# Nanobody edits against a Tumebacillus tetratricopeptide repeat protein

The target was a tetratricopeptide repeat group 5 domain-containing protein from Tumebacillus, possibly a single domain of it. The site was mostly helical, combining leucines and charged side chains with short loops.

Target sequence: MSWQLEIEHGYELYRQGDHRATLAHFARLRDAYPEVAQVWNESGAMYDRMGEEEQAAPLYERALALGLAGEELLDCLICLGSTYRNISRIEDAVRCLEEAQRLEPGNLAVRAFLSLALVEAGRGVEAVQILGQTLLQESQDANLQRYARALGTYFAASGKQSENG

Starting nanobody, 117 residues: EVQLVESGGGLVQPGGSLRLSCAASGGTSSTYTMGWFRQAPGKEREFVAAIFMVLGLTAYADSVKGRFTISADNSKNTAYLQMNSLKPEDTAVYYCAKGLSLANKDWGQGTLVTVSS

Predicted complex (target, then binder):
């Protein structure tokens, strides 16, 4: 059976609620396919779903080291960045989410997760700039758009104050 | 187009050390994995070590853990493989690769490492 089908079987065990069997299944997959990045990535995701972020982080880290591409790379960076924030590795969270942003600058989920990490890093001015600019770009609300030019200037200026401070 | 420039290798005695390097040029992103595979005569190419360059995250084959150390210098887009406590079983052509989750047919010409008395 391919490792792809074995991952699906692991998700079936999870949906049945048998978390011990699920984790044992993924441990066997890591033993059988130790160089398949996606096996490590999904193992991390499974611990993450179970609220075991301390255990999820090193699994995501190994997945990145083994090589992920495309959508799986981006998703792993987002999940690891969120996991780092949840376990108080804030500088690592920011670095991780900044790389996700470089890969896909327009991704709104990345902007949201990065902003959360920036706040906890004491860089809340940058978070307001990101989310404020996103609000202006994505909202069709006439009340907001009436003030878009002024708000755009003000959101940009908050970054300058951070650089000087 | 990404190009890889490999260096290092040679003949060493068991217990010796060598350092391989692999510099990447070209491309538009630093968000990638670099690493090494190796191929002994008559054997298939096997994974050795890898590093996610921008964050410095590493992985090793079990056969080299504790003896080999992979590192990155992102200012030069270069990965290094420090090979210590070399054994005759480490004799192989070492191939540098980028994007280790994919087939690595076009990476590097390979660097011969021979561990012999």
């Amino acid at each position: 059976m391919s490792w792809q089908l074995e991952i699906e079987h692991g998700y079936e065990l999870y949906r049945q609620g048998d978390h011990r069997a699920t984790l044992a299944h993924f441990a066997r997959l890591r033993d059988a396919y130790p160089e398949v990045a996606q096996v490590w990535n999904e193992s991390g995701a499974m611990y993450d779903r179970m609220g075991e972020e301390e255990q999820a982080a090193p699994l995501y880290e190994r997945a990145l080291a083994l090589g992920l591409a495309g959508e799986e790379l981006l998703d792993c960076l987002i999940c690891l960045g969120s996991t780092y924030r949840n376990i108080s590795r804030i500088e690592d969270a920011v670095r991780c989410l900044e790389e996700a942003q470089r890969l896909e600058p327009g991704n709104l989920a990345v902007r949201a997760f990065l902003s959360l990490a920036l706040v906890e890093a004491g860089r809340g001015v940058e978070a307001v700039q990101i989310l404020g600019q996103t609000l202006l770009q994505e909202s069709q609300d006439a009340n907001l758009q009436r003030y878009a030019r002024a708000l755009g200037t003000y959101f940009a200026a908050s970054g300058k104050q951070s650089e000087n401070g | 187009e990404v190009q890889l420039v490999e260096s290092g290798g040679g003949l060493v005695q068991p217990g010796g050390s060598l350092r391989l390097s692999c510099a990447a040029s070209g491309g538009t992103s630093s968000t990638y994995t670099m690493g090494w595979f190796r191929q002994a005569p008559g054997k298939e190419r096997e994974f050795v070590a890898a590093i996610f360059m921008v964050l410095g995250l590493t992985a090793y084959a079990d056969s080299v853990k504790g003896r080999f150390t992979i590192s990155a210098d992102n200012s030069k887009n270069t990965a290094y493989l420090q090979m210590n406590s070399l054994k005759p079983e480490d004799t192989a052509v070492y191939y540098c690769a980028k994007g280790l989750s994919l087939a690595n047919k076009d990476w590097g010409q390979g660097t011969l490492v021979t561990v012999s008395s």

Numbering is sequential along each chain, not by an antibody scheme. All structures and binding changes were predicted computationally, not measured. Each round edited the binder's parent sequence, the best design so far, and was compared with it.

## 1. V54S/G99I

With V54S/G99I in place, the binder was predicted to bind better. In CDR2, V54 had rested against target E99; serine kept that contact and added a hydrogen bond, a natural pairing of hydroxyl and carboxylate. In CDR3, I99 brushed target L66 and G67, where glycine had no steady contact. Neither edit was isolated, and both were carried forward.

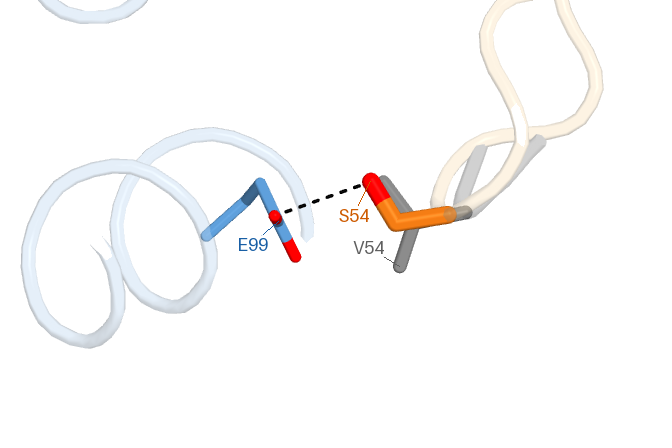
V54S beside target E99, with the old side chain gray, the new one orange and target residues blue. In every panel, a dashed line is a polar contact in that particular model; the text goes by what most predictions agree on, which may be fewer bonds.

## 2. L57F

Swapping in L57F gave a stronger predicted binder. In CDR2, leucine had contacted target E61 and L64. Phenylalanine kept both and also reached L80, suggesting that its larger ring covered this hydrophobic patch more fully. The edit was retained.

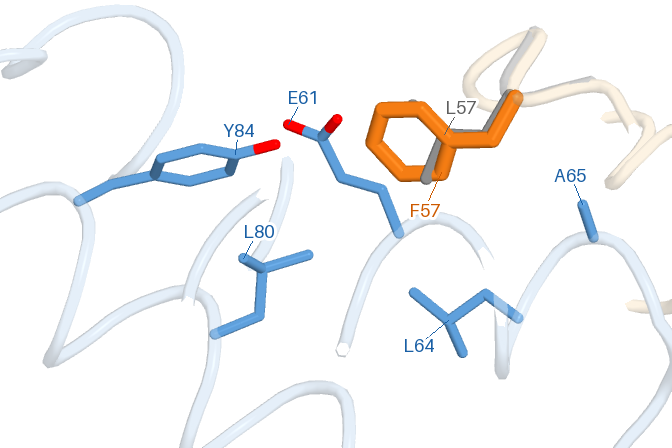
L57F with target E61, L64, A65, L80 and Y84.

## 3. L100N/S101G

Introducing L100N/S101G made the binder a tighter partner in the model. In CDR3, N100 only grazed target A69, against which leucine had packed. G101 lightly touched G67, L68 and A69, whereas serine had grazed only G67. Glycine may have let the loop settle closer, but these faint contacts explained little. Both edits joined the parent sequence.

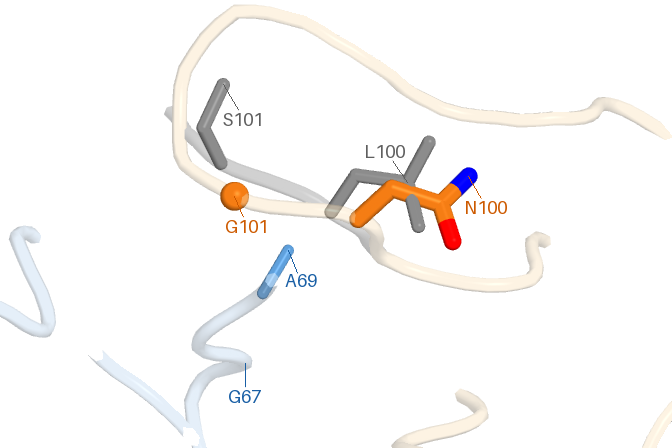
L100N/S101G with target G67 and A69.

## 4. T33I/A50R

With T33I/A50R, predicted binding was far worse, and no reliable pose emerged. T33 in CDR1 had hydrogen-bonded to the backbone of target L64 and contacted G67; A50 in CDR2 had grazed A65. Isoleucine lacks the hydroxyl, and arginine may have been too bulky, so either could have been responsible. Both were discarded.

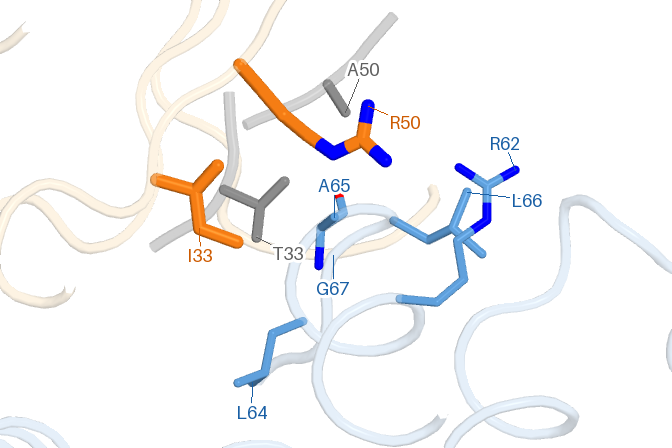
T33I/A50R with target R62, L64, A65, L66 and G67.

## 5. A59L/I99P

Swapping in A59L/I99P left a much weaker predicted binder. L59 in CDR2 added target R62 to alanine's L66 contact, and P99, like isoleucine, lay against G67. However, framework F47 lost target E35 and L66. Leucine may have crowded this region, or proline may have distorted CDR3. Neither was kept.

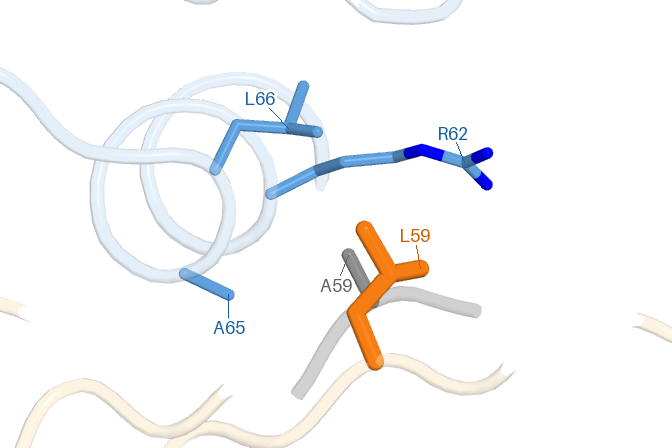
A59L with target R62, A65 and L66.

## 6. S30R/F57P

Introducing S30R/F57P produced a looser modelled partner. In CDR1, R30 lost serine's faint contacts with target E99 and R102. P57 kept target E61 but lost L64 and L80, probably leaving the hydrophobic patch uncovered. The parent sequence stood.

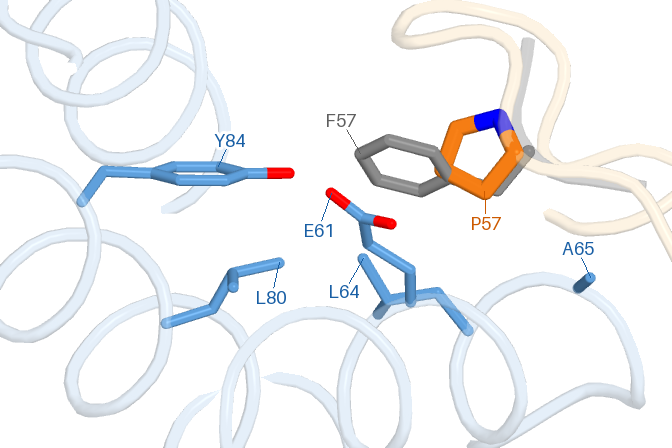
F57P with target E61, L64, A65, L80 and Y84.

## 7. T31K

With T31K, the binder was expected to bind worse. Threonine in CDR1 had hydrogen-bonded to target E99 and contacted L103. Lysine lay against E99 without a salt bridge and lost both interactions. Its long, charged side chain perhaps fitted poorly near target R102 and L103. The edit was rejected.

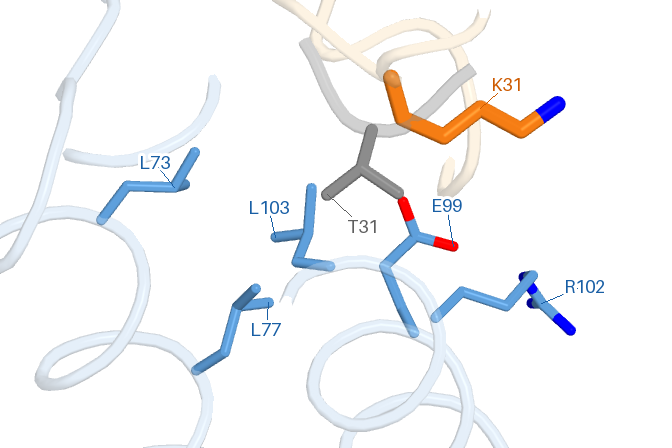
T31K with target L73, L77, E99, R102 and L103.

## 8. F57P/G101S

Swapping in F57P/G101S weakened predicted binding greatly. Proline again lost target L64 and L80, while S101 lost glycine's light contacts with G67 through A69. The drop exceeded that of round 6, hinting that glycine suited this CDR3 position. Both edits were dropped.

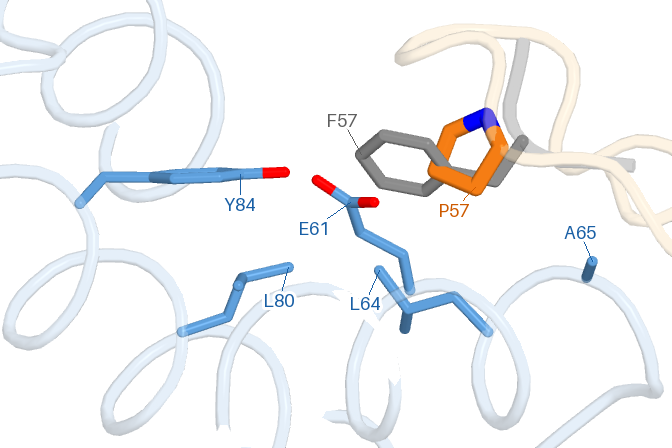
F57P with target E61, L64, A65, L80 and Y84.

## 9. S30G/G101V

Introducing S30G/G101V made a looser predicted partner. G30 lost serine's faint contacts. V101 formed a backbone-to-backbone hydrogen bond with target G70, but binder L102 lost target W3, and binder S54 lost its packing against E99. The branched valine may have displaced CDR3, although it was not tested alone. Neither edit advanced.

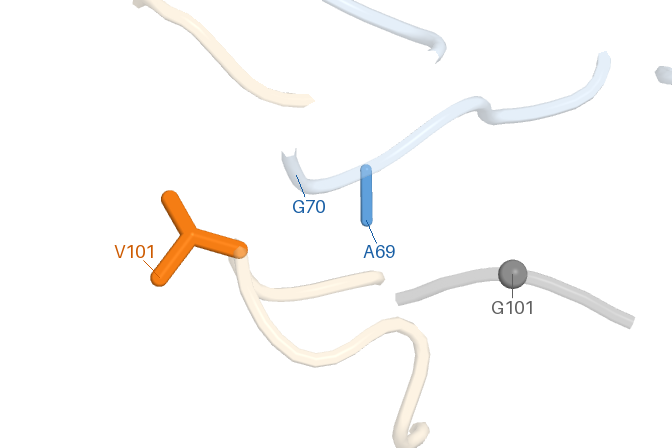
G101V with target A69 and G70, the old binder laid onto the new pose.

## 10. S30N

With S30N, predicted binding was about the same. Serine had only skimmed target E99 and R102, and asparagine made no steady contact, suggesting that this position contributed little. S30 was kept.

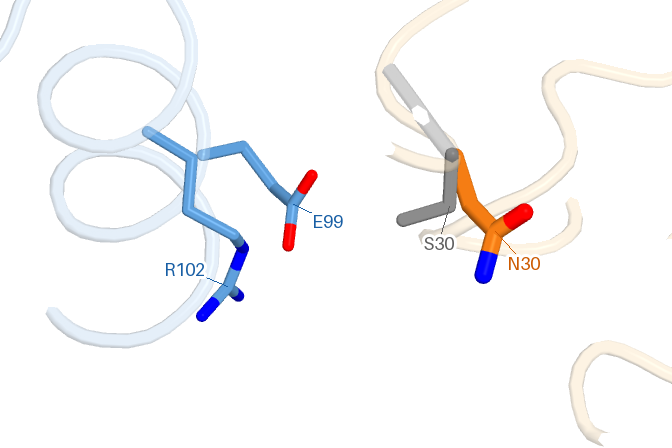
S30N with target E99 and R102.

## 11. T31I/M53L

Swapping in T31I/M53L left modelled binding much like that of the parent sequence. I31 lost threonine's contacts with target E99 and L103; position 53 in CDR2 had no steady contact either way. Binder Y32 gained target L73 and L103, possibly compensating. Losing the hydrogen bond was therefore unlikely to explain round 7 by itself. The pair was not adopted.

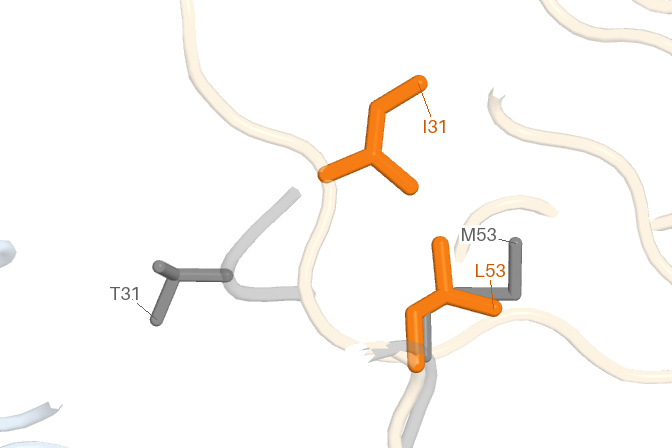
T31I/M53L, with the old binder laid onto the new pose and no target residue close enough to draw.

## 12. S30R/L102I

Introducing S30R/L102I left an essentially unchanged partner in the prediction. Unlike in round 6, R30 formed a salt bridge with target E99, but it sat near the like-charged R102, and binder T31 lost its hydrogen bond to E99. In CDR3, I102 kept leucine's contact with target V36 but lost W3. Gains and losses may have cancelled, and the parent sequence remained.

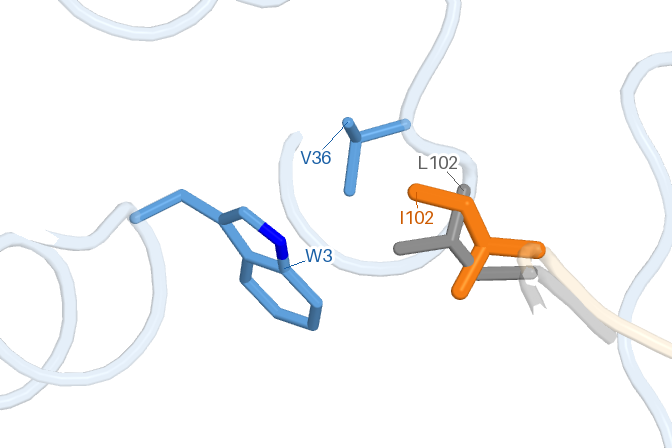
L102I with target W3 and V36.

## 13. F57P/L102P

With F57P/L102P, the computed binding was worse. P57 again retained only target E61, and P102 lost both W3 and V36. Hydrophobic contact thus shrank in two places, plausibly explaining the decline. Both edits were discarded.

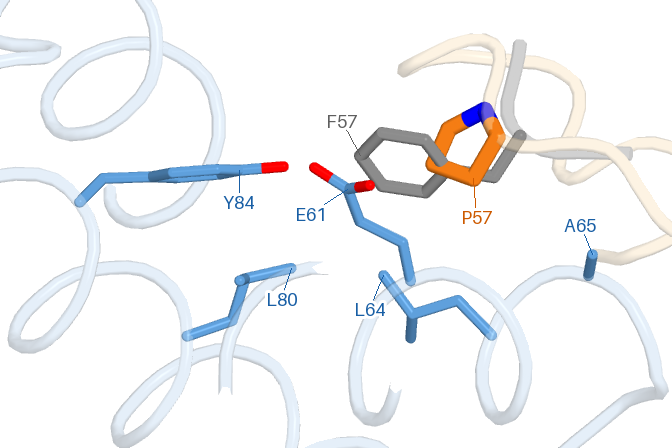
F57P with target E61, L64, A65, L80 and Y84.

## 14. S54V/L102S

Swapping in S54V/L102S gave about the same predicted binding. V54 still contacted target E99, without the hydrogen bond, and S102 merely brushed W3 and G67 in place of leucine's packing against W3 and V36. Neither interaction appeared essential, which cautioned against crediting round 1 to serine alone. The edits were not kept.

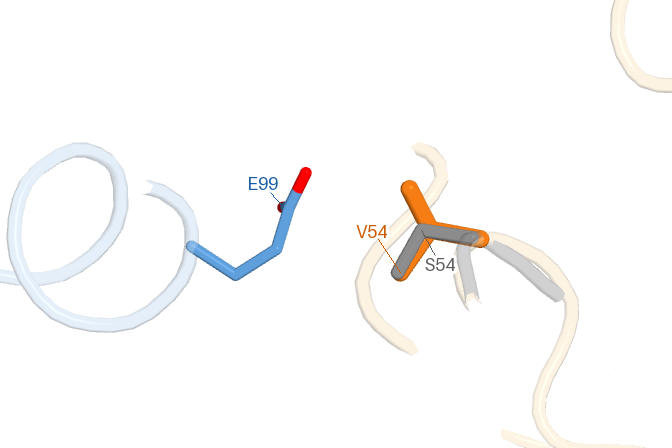
S54V with target E99.

## 15. F57P/L102G

Introducing F57P/L102G yielded a looser computed partner. Proline again lost target L64 and L80, and G102 gave up W3 and V36, only grazing G67. Because a small residue at 102 had been tolerated in round 14, proline was the likelier cause. The pair was rejected.

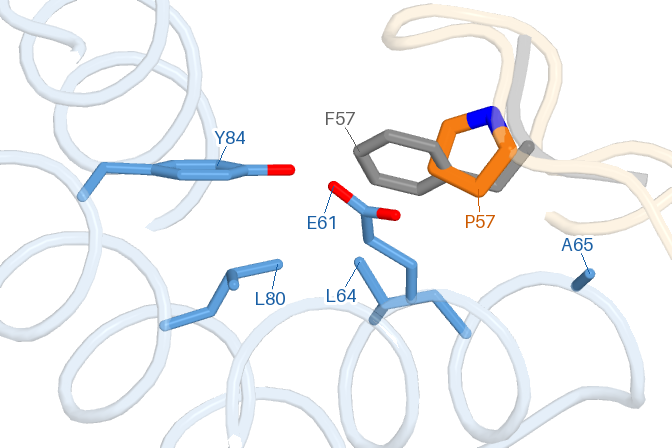
F57P with target E61, L64, A65, L80 and Y84.

## Final design

The best design came from round 3 and carried V54S/L57F/G99I/L100N/S101G. It had a confidently modelled interface and was predicted to bind far better than the start.

Final sequence: EVQLVESGGGLVQPGGSLRLSCAASGGTSSTYTMGWFRQAPGKEREFVAAIFMSLGFTAYADSVKGRFTISADNSKNTAYLQMNSLKPEDTAVYYCAKINGLANKDWGQGTLVTVSS

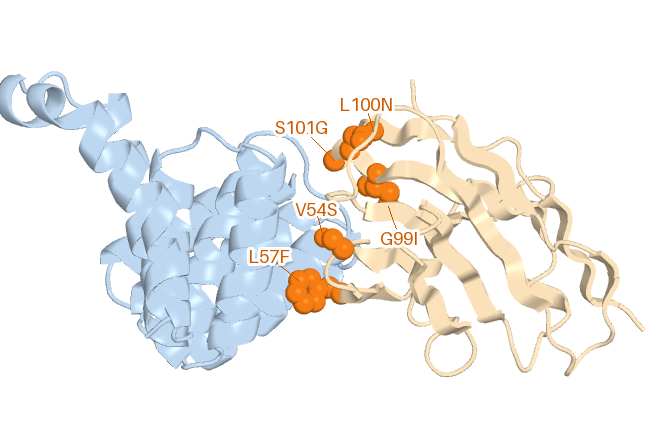
The final complex, with the target pale blue, the binder pale orange and side chains differing from the start as orange spheres.

## What the target wants

The predictions favored hydrophobic coverage of the target's helices. The clearest preference was for an aromatic ring at binder position 57, against target L64 and L80. Binder F52 contacted target L64, L73 and L77, L55 contacted R95, C96 and E99, and F47 contacted E35 and L66, although these three were never varied.

Small hydroxyl side chains supplied hydrogen bonds: binder T33 to the target L64 backbone, and T31 and S54 to target E99, though the latter two bonds appeared dispensable. In CDR3, the predictions favored I99, N100 and a flexible G101 along the target's G67 to A69 loop, on evidence from paired edits. Binder positions 30 and 102 seemed tolerant.

The predictions disfavored lysine at binder position 31, every design with proline at 57, both pairs that replaced G101, and the T33I/A50R and A59L/I99P combinations, which enlarged small residues near target A65 and L66.